The target is an HMA domain-containing protein from Gammaproteobacteria.

Target sequence: MAKVHLQLSGLTCGGCVNKVTQALMEVEGVESVEVSQTAADIEGSASLEDLIDAVEDAGYEAEKA

Starting antibody Fv, numbered sequentially along each chain: VH: EVQLVESGGGLVQPGGSLRLSCAASGYDLNDYSMHWVRQAPGKGLEWVGYNSLYFDSTNYNEKFKGRFTISSDKSKNTAYLQMNSLRAEDTAVYYCSRLDVNNSFDYWGQGTLVTVSS VL: DIQMTQSPSSLSASVGDRVTITCRASQAISKWLAWYQQKPGKAPKLLIYSASTLQTGVPSRFSGSGSGTDFTLTISSLQPEDFATYYCQEFFRGTATFGQGTKVEIK

Predicted structure:
């Protein structure tokens, strides 16, 4: 399985973590997600571009670490 | 129903200190970061900083670093703003407000007035 | 740091007028901008979040648009209770910035 590590910013609460987690899990090809205040680890077949777009569509910033 | 109530404002001399409280009810302070925003008489809104109990983290507007400290007490569901080395330009109404998951301030307290004057 | 510049700083309008207020961010913030209304002696009230989504209980005459750096708040038909000061706000990289405010006054 491919593993993607993102740097995150803009998360200030547990609800923010849940929102990002939910957004990433909805991307086609995502199998697992682990989110912290500053990072996400994603496993699956989803493209980097789709993962970043999902985080940004949820209201936060992401970039490839 | 969510309510935020600030207290602790008052008159203080320059160089003095004051601690403001923001009591939250209707939700767990651990679930949203608590922010402080101030407004000098006749002026706009100025963000001071926040505390996140969930992440055990704080951040401040650079203008206030070293003089102001934001903290929270989970057992009292209350946030605090400790202000030190106060100056006349710190005279303002101080609001607390929570930041929601959309990075917007959805609930505000009524504000507490701090006056720094000789 | 992001700077938020509102235009105009004040305006005079009559009941029934269409009012447009703009907010410009010094760098792109996607759609993550909020609008607030504040009346004298009161705390600010959230009107619009995520650039264009109306907060619950806010009248439909309020609308927001924009993305990136340029954002607009529109009041389609100004009502007496809408005379207030309006602020835009962003939260980016752990800090928040408000615009300078736009005072909407009776003509």
């Amino acid at each position: 399985m491919a593993k993607v590590h993102l740097q995150l910013s803009g998360l200030t609460c547990g609800g923010c973590v849940n929102k990002v987690t939910q957004a990433l899990m909805e991307v086609e090809g995502v199998e697992s997600v682990e989110v912290s205040q500053t990072a996400a680890d994603i496993e699956g077949s989803a493209s980097l571009e789709d993962l970043i777009d999902a985080v940004e569509d949820a209201g936060y910033e992401a970039e490839k670490a | 129903e969510v309510q935020l109530v600030e207290s602790g404002g008052g008159l203080v001399q320059p160089g003095g200190s004051l601690r403001l409280s923001c009591a939250a009810s209707g939700y767990d302070l651990n679930d949203y970061s608590m922010h402080w925003v101030r407004q000098a008489p006749g002026k706009g809104l100025e963000w001071v900083g926040y505390n996140s109990l969930y992440f055990d983290s704080t951040n401040y507007n650079e203008k206030f670093k070293g003089r102001f400290t934001i903290s929270s007490d989970k057992s009292k569901n209350t946030a605090y703003l400790q202000m030190n080395s106060l100056r006349a330009e710190d005279t303002a109404v101080y609001y607390c407000s929570r930041l929601d998951v959309n990075n917007s301030f959805d609930y505000w307290g009524q504000g507490t007035l701090v006056t720094v004057s000789s | 740091d992001i700077q938020m510049t509102q235009s105009p700083s004040s305006l005079s309008a009559s009941v029934g007028d269409r009012v447009t207020i703009t907010c410009r961010a010094s760098q792109a913030i996607s759609k993550w901008l909020a609008w607030y209304q504040q009346k004298p002696g009161k705390a600010p009230k959230l009107l619009i979040y995520s650039a264009s989504t109306l907060q619950t209980g806010v009248p439909s005459r309020f609308s927001g648009s924009g993305s990136g750096t340029d954002f607009t708040l529109t009041i389609s038909s100004l009502q007496p209770e809408d005379f207030a000061t309006y602020y835009c706000q962003e939260f980016f990289r752990g800090t928040a910035t408000f615009g300078q405010g736009t005072k909407v006054e009776i003509k």

All structures and binding outcomes here are predictions from a computed model of the interface, not measurements.

## Variant 1: Edits across both chains

Heavy D28S and N103P, with light W32Y and G94N, are predicted to weaken binding relative to the starting baseline. Before the edits, heavy N103 hydrogen-bonds to the backbone of target G59, while light W32 bonds to the backbone of target E56 and rests against D57, A58 and G59. Proline has no hydrogen-bond donor and tyrosine has a smaller ring system, so both contacts may suffer, though the variant cannot be placed reliably.

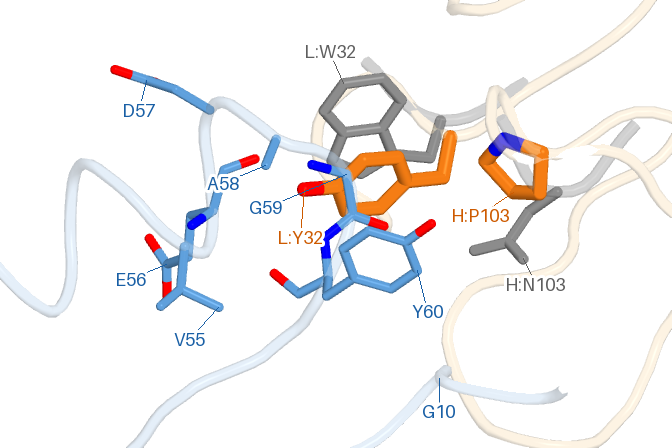
Light W32Y and heavy N103P laid onto the baseline pose near target E56 to G59, with old side chains gray, new ones orange and target residues blue. The close-ups each come from a single predicted structure, whose polar contacts are dashed; only those that persist from model to model count as bonds in the text.

## Variant 2: Light F92R

Predicted affinity rises with light F92R. The phenylalanine only packs against target E61, whereas arginine keeps that packing and adds a salt bridge. Pairing the charges apparently outweighs the loss of the hydrogen bond from light W32 to target E56. This variant becomes the baseline.

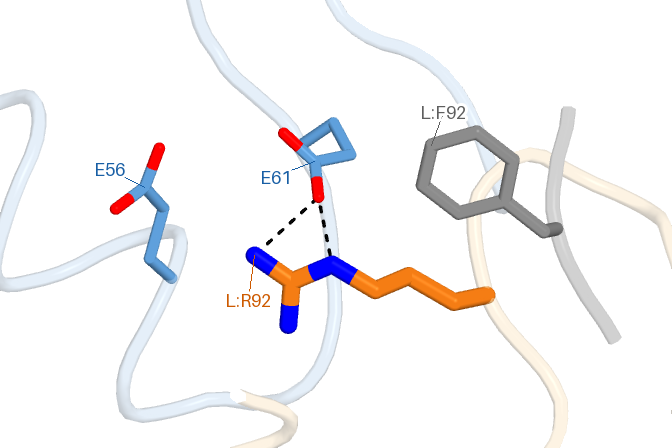
Light F92R beside target E56 and E61.

## Variant 3: Edits in three loops

Heavy Y54R with light S30I, R92K and G94S is strongly disfavored by the calculation. In the baseline, heavy Y54 lies against target C13 and G14, light R92 pairs with target E61, and the other two positions make only glancing contact. Losing the aromatic ring or shortening the basic side chain could be costly, but there is no dependable structure to show it.

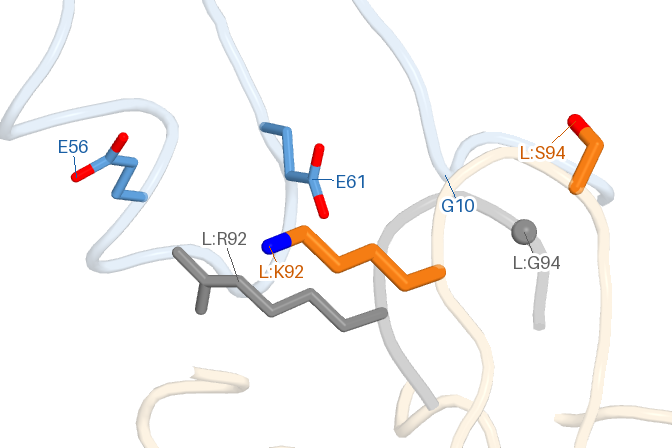
Light R92K and G94S near target G10, E56 and E61.

## Variant 4: Heavy L99I

Heavy L99I is predicted to destabilize the complex. The leucine only grazes target T12 and the new pose is uncertain, so contacts do not explain the result. Isoleucine branches closer to the backbone, which might disturb CDR-H3. Leucine stays.

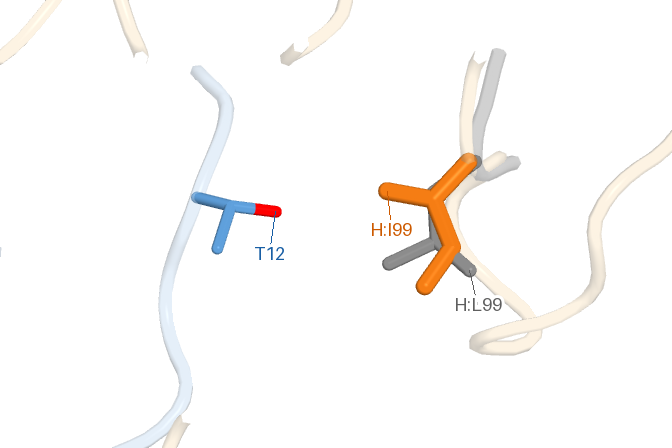
Heavy L99I next to target T12.

## Variant 5: Heavy CDR-H2 and CDR-H3

Together, heavy S52E, L99G, V101T and N103T are predicted to diminish binding. Baseline heavy S52 and N103 hydrogen-bond to the target backbone at T12 and G59 respectively, and heavy V101 touches target G15 while its backbone bonds to K19. The new contacts are unresolved. Hydrogen bonds demand precise reach, so glutamate may be too long at heavy 52, or threonine too short at heavy 103.

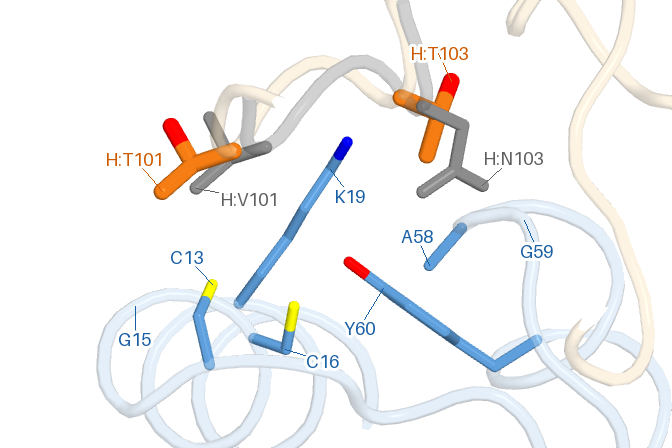
Heavy V101T and N103T near target G15, K19 and G59.

## Variant 6: Light W32E and F91Q

With light W32E and F91Q, predicted affinity falls. In the baseline, light W32 covers target K19, A58 and G59 and bonds to the D57 backbone, while light F91 sits against target G10 and T12. No trustworthy pose emerges, but flexible polar side chains probably replace these broad rings poorly. The glutamate may also be repelled by target E56 and D57.

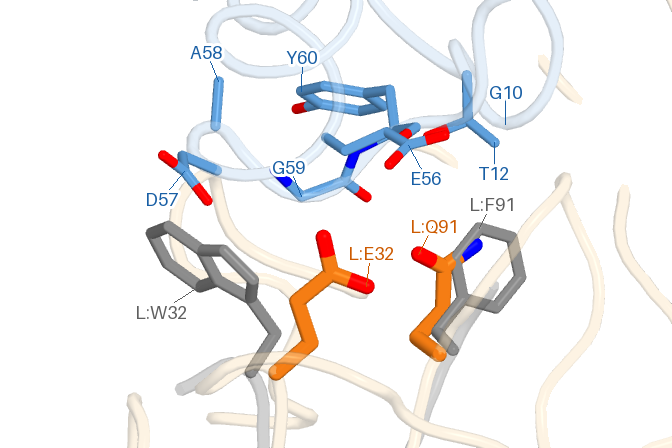
Light W32E and F91Q overlaid on the baseline pose near target G10, T12 and E56 to G59.

## Variant 7: Heavy S33N and F55H

Heavy S33N and F55H are predicted to weaken binding greatly. Heavy S33 ordinarily hydrogen-bonds to target T12, and heavy F55 nestles against target L11, T12, C13, V17 and Q37. Asparagine could crowd the threonine, and histidine could be too polar for that largely nonpolar patch. The geometry is uncertain, and this pairing cannot separate the effects.

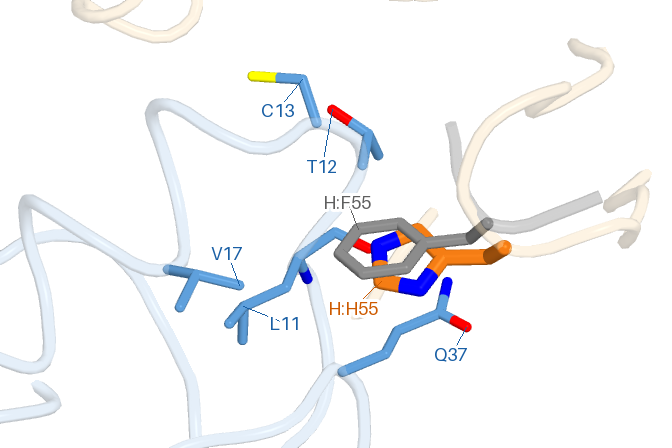
Heavy F55H laid onto the baseline pose among target L11, T12, C13, V17 and Q37.

## Variant 8: Heavy D28T

The calculation disfavors heavy D28T. The aspartate has no consistent contact with the target and the variant has no reliable pose, so the interface offers no explanation. An indirect effect on loop shape is possible. The baseline is unchanged.

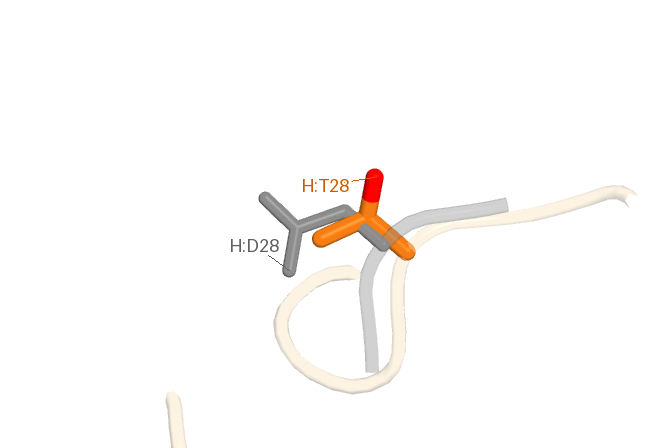
Heavy D28T, with no target residue close enough to draw.

## Variant 9: Heavy Y54H and V101G

Predicted affinity falls sharply with heavy Y54H and V101G. The original tyrosine contacts target C13 and G14, and the valine contacts neighboring G15. Both replacements are smaller, and glycine also loosens the backbone, so this target loop may be held less snugly. The model leaves the new arrangement unsettled.

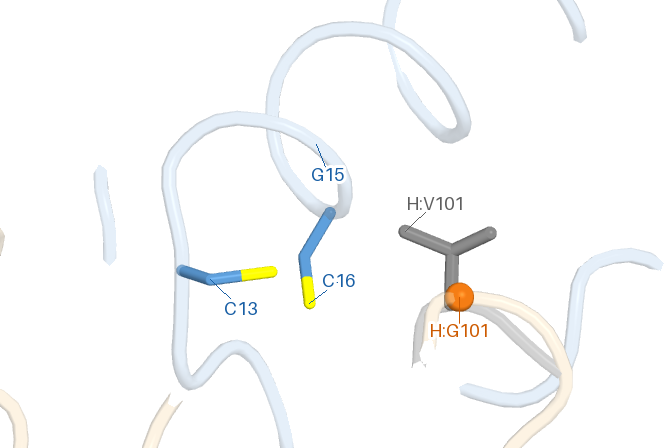
Heavy V101G superimposed on the baseline pose near target C13, G15 and C16.

## Variant 10: Three heavy edits and one light

Heavy S33Y, Y54R and F55I, with light R93I, are predicted to destabilize the complex severely. They remove the rings that meet target L11 to G14, put a bulky residue where serine bonds to target T12, and take away the charge that pairs light R93 with target E61. Any of these could contribute, and the variant cannot be positioned with confidence.

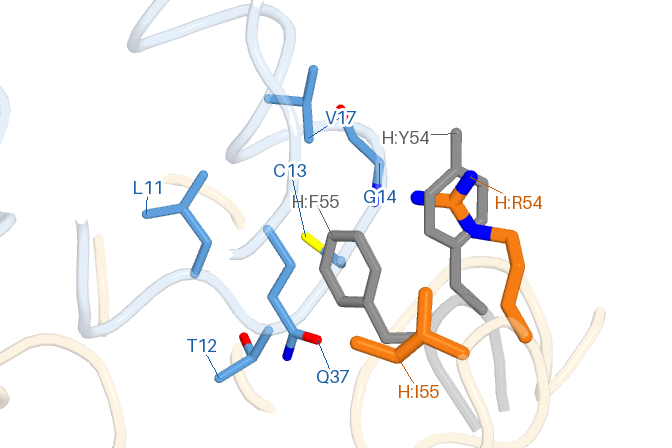
Heavy F55I and Y54R laid onto the baseline pose near target L11 to G14, V17 and Q37.

## Variant 11: Heavy F55H

On its own, heavy F55H is predicted to diminish binding greatly. This edit is therefore enough to produce a large loss without the heavy S33N of variant 7. Although the histidine's contacts are unclear, the likely lesson is that the patch around target L11 and V17 needs a hydrophobic partner, and an aromatic ring alone does not suffice.

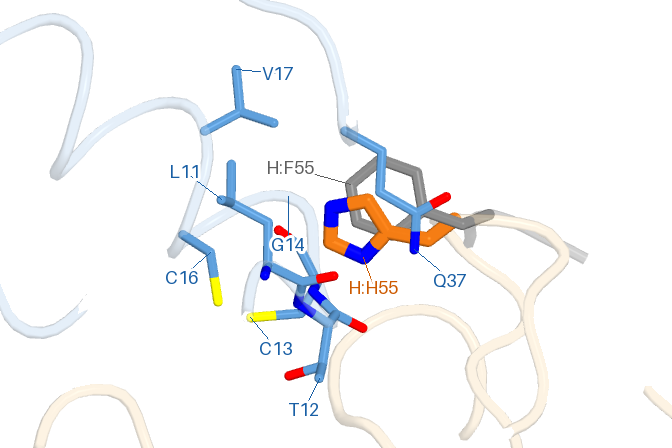
Heavy F55H overlaid on the baseline pose beside target L11, T12, C13, V17 and Q37.

## Variant 12: Heavy L99I and light R93L

Combining heavy L99I with light R93L is predicted to weaken binding. Whatever the pose, which remains doubtful, leucine cannot keep the salt bridge from light R93 to target E61. However, heavy L99I is already disfavored alone, so this result does not establish that the bridge matters. Variant 2 remains the baseline.

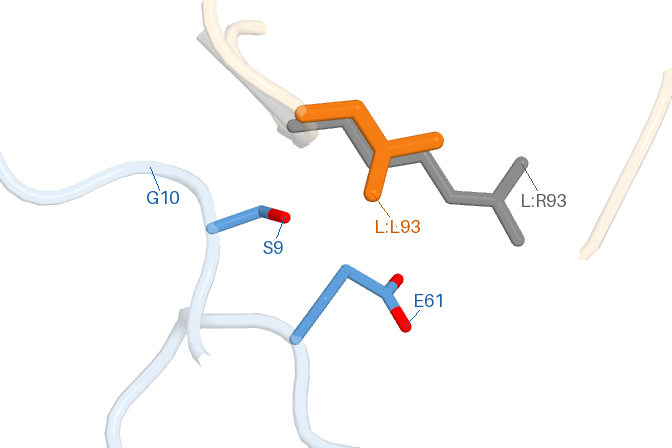
Light R93L near target S9, G10 and E61.

## Variant 13: Heavy N102D and light S30R

Heavy N102D and light S30R are predicted to boost binding greatly. Light S30 only brushes target E56 and D57, whereas arginine packs against both and forms salt bridges with target D53, E56 and D57. Heavy 102 makes slight contact with target K19 before and after. A long, positive side chain reaching this acidic helix is the likelier source of the gain, although neither edit is tested alone. Both enter the baseline.

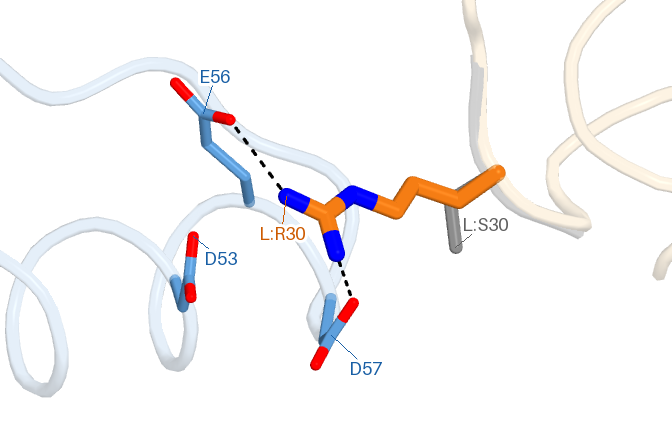
Light S30R beside target D53, E56 and D57.

## Variant 14: Two edits in each chain

Heavy L29I and V101D, with light R93G and G94N, are predicted to strengthen binding. Light N94 hydrogen-bonds to the backbone of target G10, which glycine hardly reached. Light G93 exchanges arginine's packing and salt bridge with target E61 for a hydrogen bond from its own backbone. Heavy D101 loses valine's packing against target G15 but keeps the backbone bond to K19, whose positive charge may suit an aspartate. Heavy 29 still makes no steady contact.

Elsewhere, heavy D31 gains a backbone-to-backbone bond with target G14, heavy S52 packs against target T12, and light W32 regains its bond to target E56. Heavy Y54 and F55 lose their packing with target C13, as does light R30 with target D57. The benefit may come from this broader resettling, and no single edit can take credit. All four join the baseline.

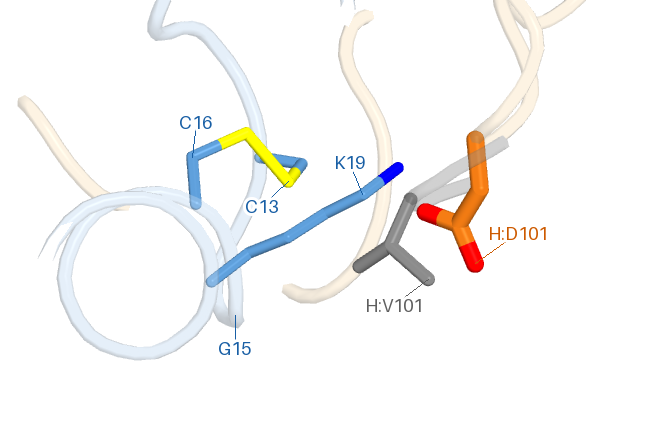
Heavy V101D near target C13, G15, C16 and K19.

## Variant 15: Heavy N30T and light I29L

Heavy N30T and light I29L leave predicted affinity essentially unchanged. Heavy 30 skims target G14 with either side chain, and light 29 has no lasting contact in either form. Heavy S33 loses its packing against target T12 without an evident net cost. Neither edit is kept.

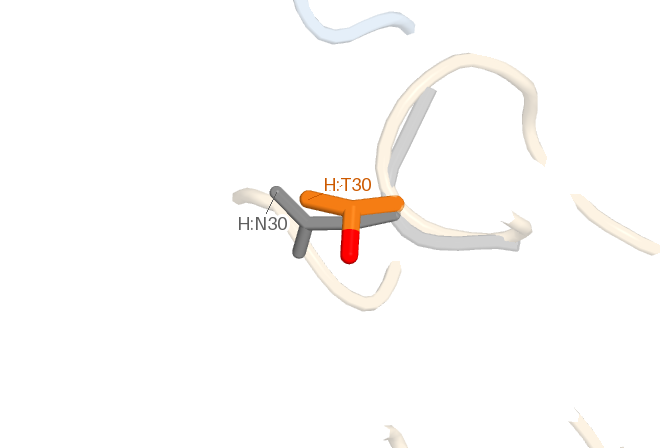
Heavy N30T, with no target residue near enough to show.

## The resulting design

Variant 14 is the best overall, with a confidently modeled interface and predicted binding far stronger than at the start. It carries heavy L29I, V101D and N102D, and light S30R, F92R, R93G and G94N.

Final sequence: VH: EVQLVESGGGLVQPGGSLRLSCAASGYDINDYSMHWVRQAPGKGLEWVGYNSLYFDSTNYNEKFKGRFTISSDKSKNTAYLQMNSLRAEDTAVYYCSRLDDDNSFDYWGQGTLVTVSS VL: DIQMTQSPSSLSASVGDRVTITCRASQAIRKWLAWYQQKPGKAPKLLIYSASTLQTGVPSRFSGSGSGTDFTLTISSLQPEDFATYYCQEFRGNTATFGQGTKVEIK

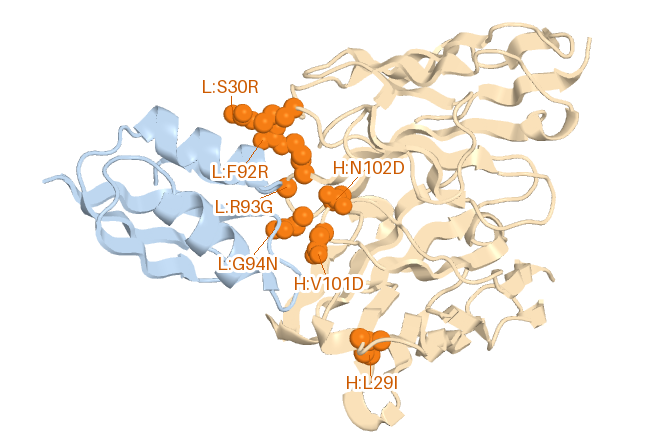
The whole final complex, with the target pale blue, the binder pale orange and side chains that differ from the start as orange spheres.

## What this target wants

The predictions favor arginine facing the target's acidic surface: light R30 at target D53, E56 and D57, and light R92 at target E56 and E61. Only light F92R is shown to help on its own. Charge at light 93 appears dispensable, at least when glycine arrives with the other edits of variant 14.

They also favor keeping broad aromatic rings. The clearest case is hydrophobic heavy F55 against target L11, T12, V17 and Q37. Combined edits suggest the same for heavy Y54 at target G14, light F91 at target G10 and T12, and light W32 at target A58 and G59. Compact polar side chains supply hydrogen bonds: heavy S33 and S52 to target T12, heavy S57 to target Q37, heavy N103 to target G59, and light N94 to target G10.

The calculations argue against histidine at heavy 55 and against sets of edits that replace these rings with smaller or more polar side chains. They also disfavor heavy L99I and D28T, so a position with little target contact is not necessarily free to change.